Q: A lone methionine lies among alanines, prolines and acidic residues at this site on a stress-response A/B barrel domain-containing protein from Dothideomycetes.

The target is: MLFRITSLVAISSAFTYAKFDMDNKQKGDMTACSSPQVTRIATFRFKPNITAEQKGDRAAAFMALYAEHPELLAEPPKGGRPLDTPLNLTNVKRENMWDMGFTVAFKDEAARQQFDLDPGHDRLKNETDPLLAQVFVYDFIAQPNLGW

The starting minibinder, 69 residues long, is: QSASRYLEWAQQAFRNLLRRVRRKIRKGGGSSKSVQKDLRRLRRMQRSIRRYQERLRRAAARSSSSASQ

The two are predicted to dock like this:
């Protein structure tokens, strides 16, 4: 007749059932949806002795890497140098020492991972890191109320 | 349309890097490591742009074939 199921087997069965149920729901409901885009905000501050020509060379190298991966991007990089906008609009300390920044949209999380693991990305990072004083990178998926 | 905007952006990035490389060569740095790295970047970008253009051509051909049925 049937085997006597132990507590461990019953837990495994419940886990498998929950996973199977989730998989079926995804297949049935998500026919029109794609995985959400991942937006990256990146800003860079160079060390004091770095020349404008060197900064321009780094910007060109950044853009070249993104131009090598059209299949990973939903939107190309959009960015520039900081505008001279008021930073004293709040009593909270704000960073205002950036040289350049951009936003970029990856097609999804898998595309973001593939880009970050690209050997060209590693080469660019190794070449550029010695020139940088500070970097800010913030990756996100759009969420209602910013996720809160 | 979004694919077309990417292609235009990528071609502009290529032209910008090419202009920078030409300027470095005029300054007498044609054999420098910096120029050689940029030339390799230009070659990689060019290959990627060509592959992407071919992908777009194939996608357009599929759409035309579907519409004609």
């Amino acid at each position: 007749m049937l085997f006597r199921i132990t507590s461990l087997v019953a837990i495994s069965s419940a886990f498998t059932y929950a996973k199977f149920d989730m998989d079926n729901k995804q297949k049935g409901d998500m026919t029109a949806c794609s995985s959400p885009q991942v937006t990256r905000i990146a800003t860079f501050r160079f060390k004091p002795n770095i020349t404008a020509e060197q900064k321009g060379d780094r910007a060109a190298a950044f853009m070249a890497l993104y131009a090598e991966h059209p299949e990973l991007l939903a939107e190309p990089p959009k960015g520039g140098r900081p505008l001279d906008t008021p930073l004293n609009l709040t009593n909270v300390k704000r960073e205002n020492m950036w040289d350049m920044g951009f936003t970029v949209a990856f097609k999804d999380e898998a595309a973001r991972q593939q880009f970050d693991l690209d050997p060209g990305h590693d080469r660019l990072k190794n070449e550029t890191d010695p020139l940088l004083a500070q970097v800010f990178v913030y990756d996100f998926i759009a969420q209602p109320n910013l996720g809160w | 349309q979004s694919a077309s905007r990417y292609l235009e952006w990528a071609q502009q990035a290529f032209r910008n890097l090419l202009r920078r490389v030409r300027r470095k060569i005029r300054k007498g740095g044609g054999s420098s490591k910096s120029v050689q790295k940029d030339l390799r970047r230009l070659r990689r970008m060019q290959r990627s742009i060509r592959r992407y253009q071919e992908r777009l051509r194939r996608a357009a051909a599929r759409s035309s074939s579907s519409a004609s049925q």

How do they meet?

A: Every structure here is a prediction, and every verdict on binding is computed from the modelled interface rather than measured. On binder helix 1, W9 lies against that methionine, target M63, along with Y66, A67, P76 and P77. Binder Y6 hydrogen-bonds to the target backbone at Y66 and A67 and rests against A67, P70 and L73. Binder R20 and K24 pair with target D57. On helix 2, K37 and R41 pair with target E127, R44 pairs with target E68, and M45 covers target A64 and A67. This design is our first reference.

Q: What do L17→F and Y52→E do?

A: They are predicted to weaken binding. On helix 1, L17 only grazes target A60 and A64, whereas phenylalanine covers both and A61. On helix 2, glutamate largely gives up tyrosine's contact with target P70. Binder K24 and K37 also lose their salt bridges, which may outweigh the added packing.

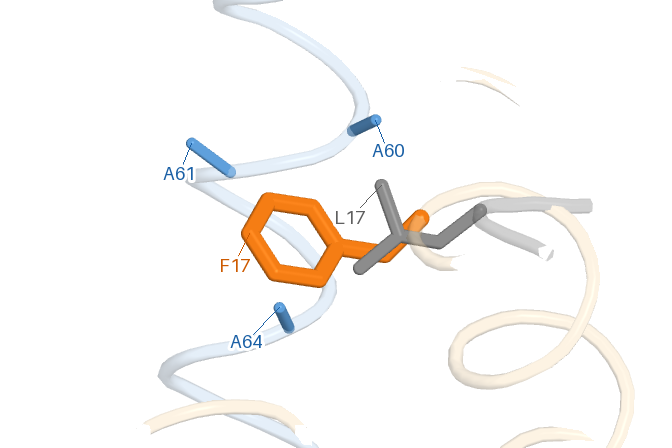
L17→F near target A60, A61 and A64, with the old side chain gray, the new one orange and target residues blue. Only one of the repeated predictions is pictured each time, with dashes for its possible hydrogen bonds; the text goes by what most predictions agree on, which may be fewer bonds.

Q: What about R44→E with M45→T?

A: Predicted binding is much weaker. Reversing the charge gains a salt bridge with target R123 but puts an acid beside target E68, a likely source of repulsion. Threonine trades methionine's packing against target A64 for a backbone hydrogen bond.

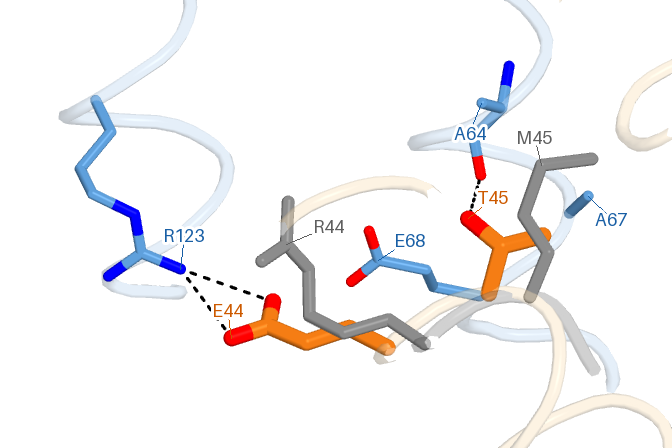
M45→T and R44→E beside target A64, A67, E68 and R123.

Q: And Y6→E with M45→Q?

A: The calculation strongly disfavors this mutant. It finds no reliable placement, so the new contacts are unknown. Making both packing residues more polar may remove too much hydrophobic surface.

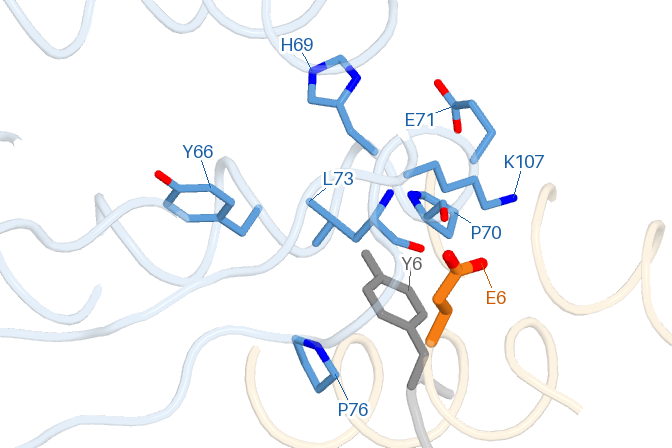
Y6→E laid onto the reference pose, near target Y66, P70, L73 and P76.

Q: How do L17→P and Y52→S fare?

A: This is expected to be a far weaker binder, and its position on the target is uncertain. Proline probably disrupts helix 1, while serine offers little to replace the ring against target P70.

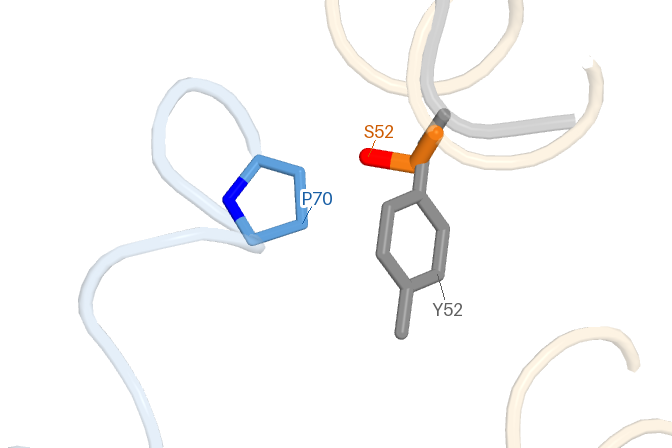
Y52→S overlaid on the reference pose beside target P70.

Q: Suppose the substitutions are A13→L and L17→M?

A: They are predicted to weaken binding greatly. Glancing contacts on helix 1 become fuller ones, leucine with target M63 and methionine with target A64. However, the binder shifts, and its Y6 loses the hydrogen bond to target Y66 and the contact with L73. There may be little room for longer side chains here.

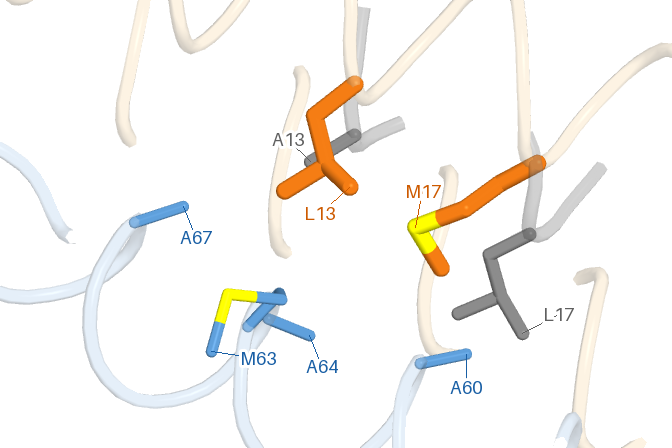
A13→L and L17→M facing target A60, M63, A64 and A67.

Q: What happens with Y6→Q and L17→I?

A: Predicted binding is weaker. Glutamine hydrogen-bonds to the target backbone at L73 and A74 but loses the ring's packing. Isoleucine sits more fully against target A60 and A64, while binder M45 leaves target A67. Either substitution could be responsible.

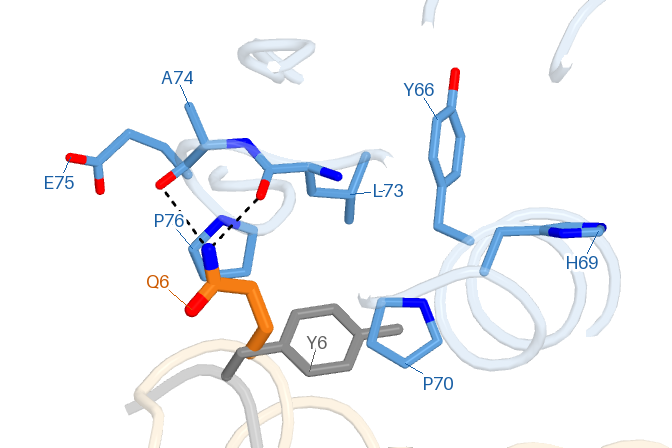
Y6→Q among target Y66, P70, L73 and A74.

Q: And R44→Y with R55→K?

A: The pair is disfavored by the calculation. Tyrosine still touches target E68 but cannot form arginine's salt bridge. Farther along helix 2, lysine makes closer contact with target E71, apparently too little to compensate.

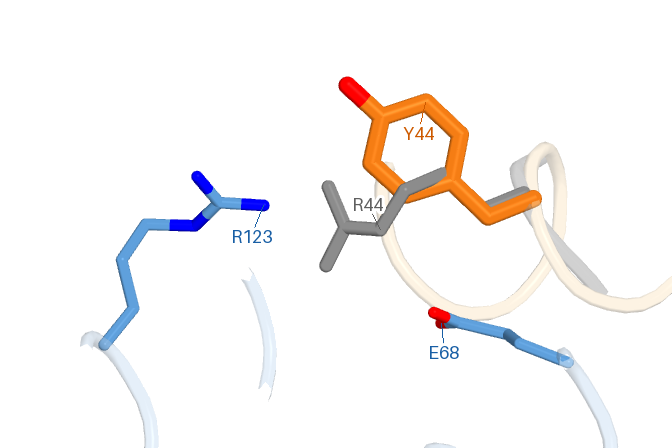
R44→Y beside target E68 and R123.

Q: What comes of Y6→D with Y52→Q?

A: Predicted binding is about the same. Aspartate gives up tyrosine's contacts and merely brushes target E75 and P76, while glutamine stays against target P70. The contacts do not explain why that loss is tolerated.

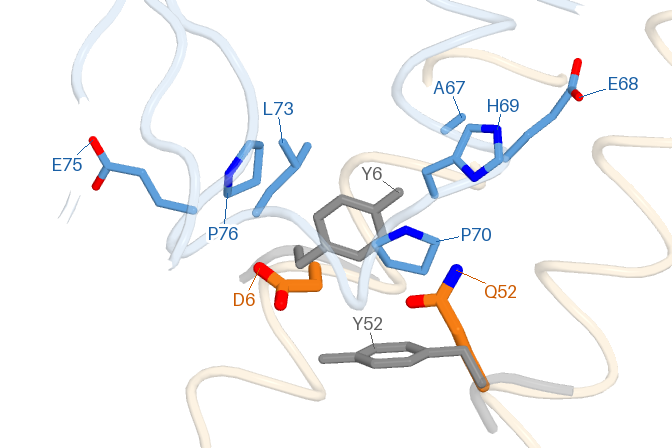
Y6→D and Y52→Q with target A67, P70, E75 and P76.

Q: How about V35→I and M45→L?

A: This mutant is expected to be a weaker binder. Position 35, on helix 2, has no lasting target contact either way. Leucine keeps target A64 and A67 and adds E68, but binder R44 stops packing there and binder K37 loses its salt bridge. The branched side chain may unsettle its neighbors.

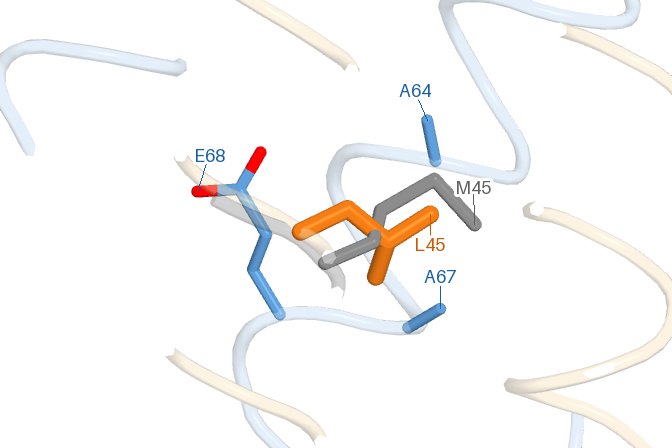
M45→L against target A64, A67 and E68.

Q: What do Y6→H and R41→Y give?

A: Much weaker predicted binding. Histidine moves the backbone hydrogen bonds to target L73 and A74. Tyrosine keeps arginine's packing against target A61 and A64 but offers E127 only a hydrogen bond. Binder K37 also loses its bridge to that glutamate, so lost charge pairing is a plausible cause.

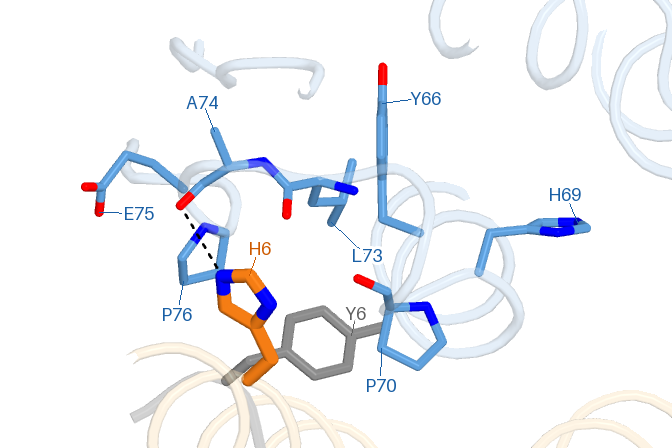
Y6→H near target Y66, L73, A74 and P76.

Q: And R20→E together with R44→Y?

A: They are heavily disfavored by the calculation, and no dependable complex emerges. The arginines pair with target D57 and E68 in the reference, and a glutamate near D57 would probably be repelled.

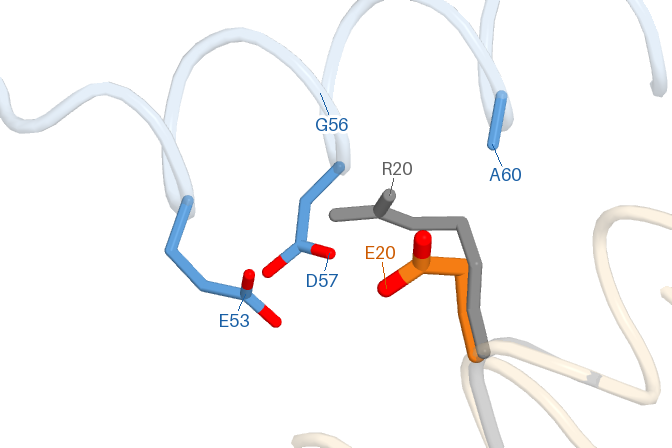
R20→E superimposed on the reference pose, near target E53, G56, D57 and A60.

Q: What about Y6→F with K37→R?

A: Predicted binding hardly changes. Phenylalanine loses the backbone hydrogen bonds but keeps the packing and adds target P76, suggesting that the hydroxyl is dispensable. Arginine preserves the salt bridge to target E127.

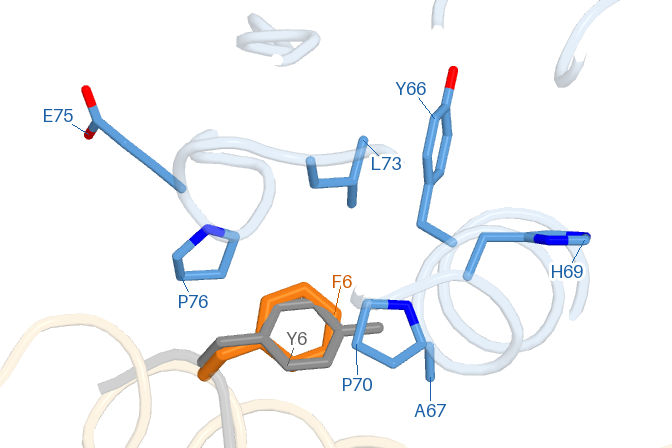
Y6→F among target A67, P70, L73 and P76.

Q: How do Y6→L and A10→Q fare?

A: They are predicted to strengthen binding, and this mutant becomes the reference. Leucine settles against the target loop at L73, E75 and P76. A helical turn away, glutamine replaces a faint contact with a hydrogen bond to the backbone of target A67 and packing against A67 and P70. Together they seem to share out and extend tyrosine's role, though neither can be credited alone.

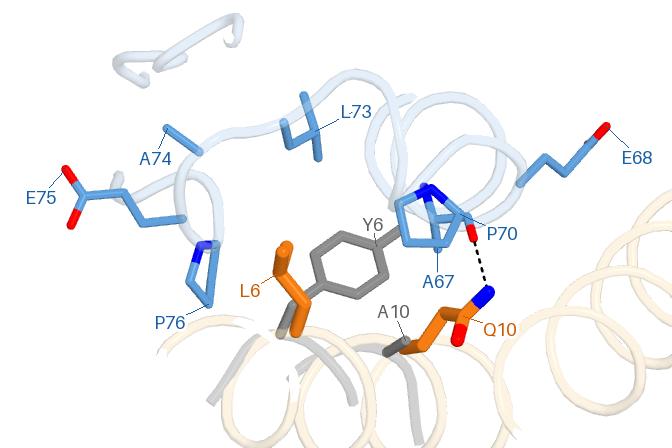
Y6→L and A10→Q with target A67, P70, L73, E75 and P76.

Q: On that reference, what do S48→A and Y52→Q do?

A: The calculation favors them, so both are carried forward into a new reference. Alanine drops serine's hydrogen bonds to the target backbone but still touches target E68, and glutamine keeps target P70 while releasing E71. Binder K37 regains its salt bridge, and R41 and M45 recover packing, although bridges to target E53 are lost. Alanine's preference for helices may help seat helix 2.

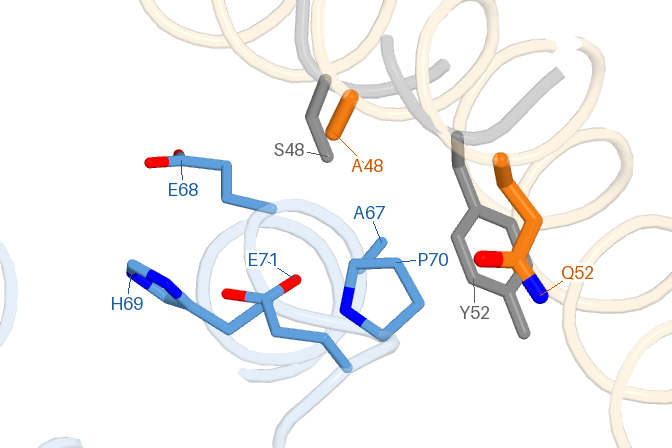
S48→A and Y52→Q beside target A67, E68, P70 and E71.

Q: And F14→Y with S68→D?

A: Predicted binding is essentially unchanged, and the reference stays. Neither binder position engages the target steadily, before or after.

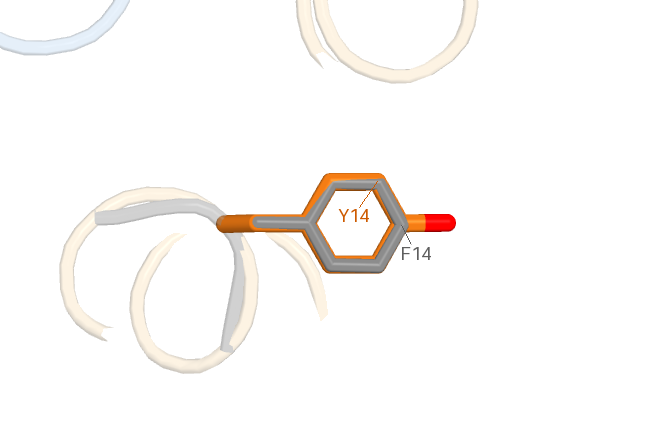
F14→Y, with no target residue near enough to draw.

Q: What follows from S2→R and L17→F?

A: The result is expected to be a weaker binder. Near the start of helix 1, arginine turns a light touch on target A74 into packing and a backbone hydrogen bond. Phenylalanine again covers target A60, A61 and A64, and again binder K24 loses its bridge to target D57. The repetition suggests that bulk here disturbs nearby contacts.

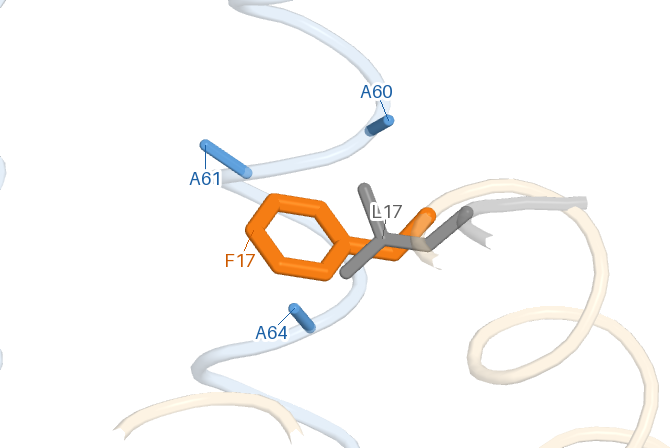
L17→F facing target A60, A61 and A64.

Q: How about R20→I with K37→R?

A: The calculation rates it level with the reference, which is retained. Isoleucine touches target D57 without the salt bridge or the hydrogen bond to target E53, so those appear expendable. Arginine maintains the pairing with target E127.

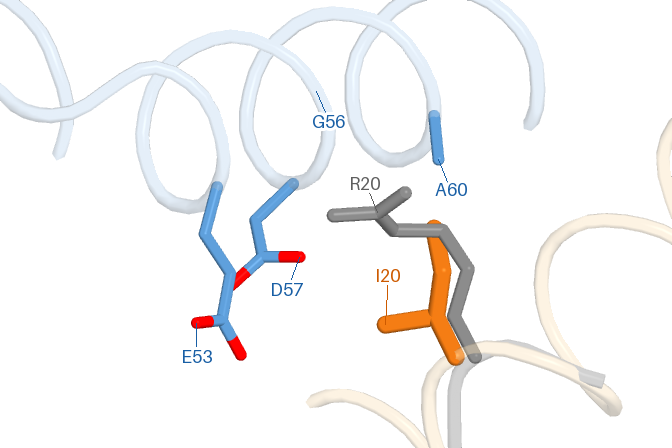
R20→I near target E53, G56, D57 and A60.

Q: And R20→Q with M45→D?

A: These substitutions are predicted to weaken binding. Glutamine, like isoleucine, keeps only the packing against target D57. Aspartate loses target A67 and brings negative charge near E68, making it the likelier cause.

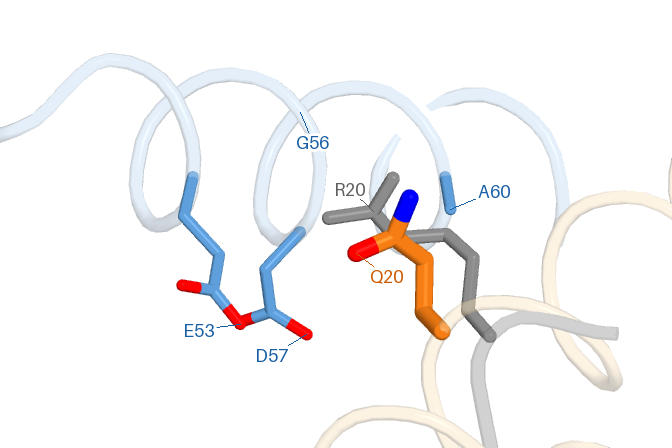
R20→Q beside target E53, G56, D57 and A60.

Q: What do L6→T and A13→E do?

A: Predicted binding is far weaker, with no trustworthy arrangement to inspect. Threonine offers the target loop less hydrophobic surface than leucine, and glutamate would put a charge where alanine skims target M63 and A67. Either could be costly.

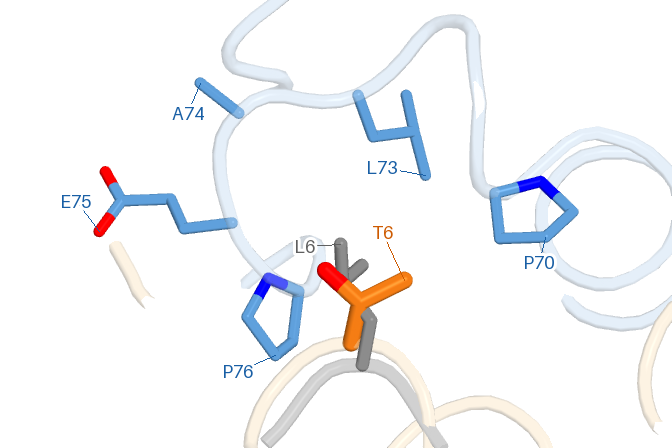
L6→T laid onto the reference pose, near target L73, E75 and P76.

Q: Which design is best overall?

A: The one carrying Y6→L, A10→Q, S48→A and Y52→Q. Its interface is modelled with confidence, and it is expected to be a much stronger binder than the start.

Its sequence is: QSASRLLEWQQQAFRNLLRRVRRKIRKGGGSSKSVQKDLRRLRRMQRAIRRQQERLRRAAARSSSSASQ

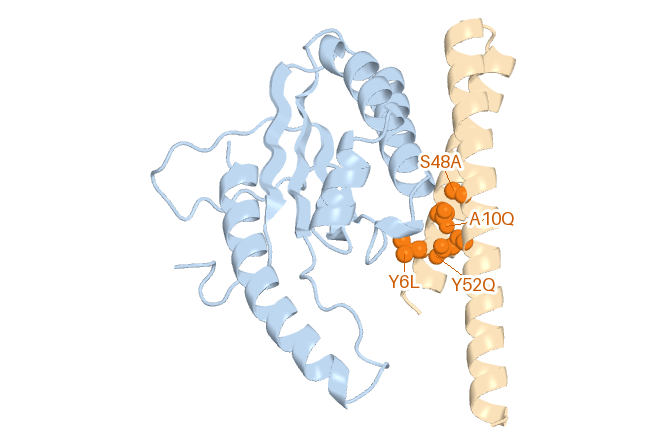
The final complex, with the target pale blue, the binder pale orange and the substituted side chains as orange spheres.

Q: So what does this target want from a binder?

A: The predictions favor a nonpolar center bordered by positive charge. On helix 1, that means W9 over target M63 and Y66, leucine at 6 against the target loop, and glutamine at 10 reaching the backbone of target A67. W9 is never substituted, so its role rests on contacts alone. On helix 2, they favor methionine at 45 over target A64 and A67, a small alanine at 48, and glutamine at 52 against target P70.

Around these, basic binder residues meet target acids: K27 with E53, R20 and K24 with D57, K37 and R41 with E127, R44 with E68, and R55 with E71. Arginine at 37 and isoleucine at 20 are tolerated.

Because the substitutions come in pairs, blame for any one is tentative. Still, the predictions favor leaving binder R41, R44 and M45 in place, keeping acids from facing target D57 and E68, and avoiding extra bulk, charge or proline at binder positions 13 and 17, where alanine and leucine fare best.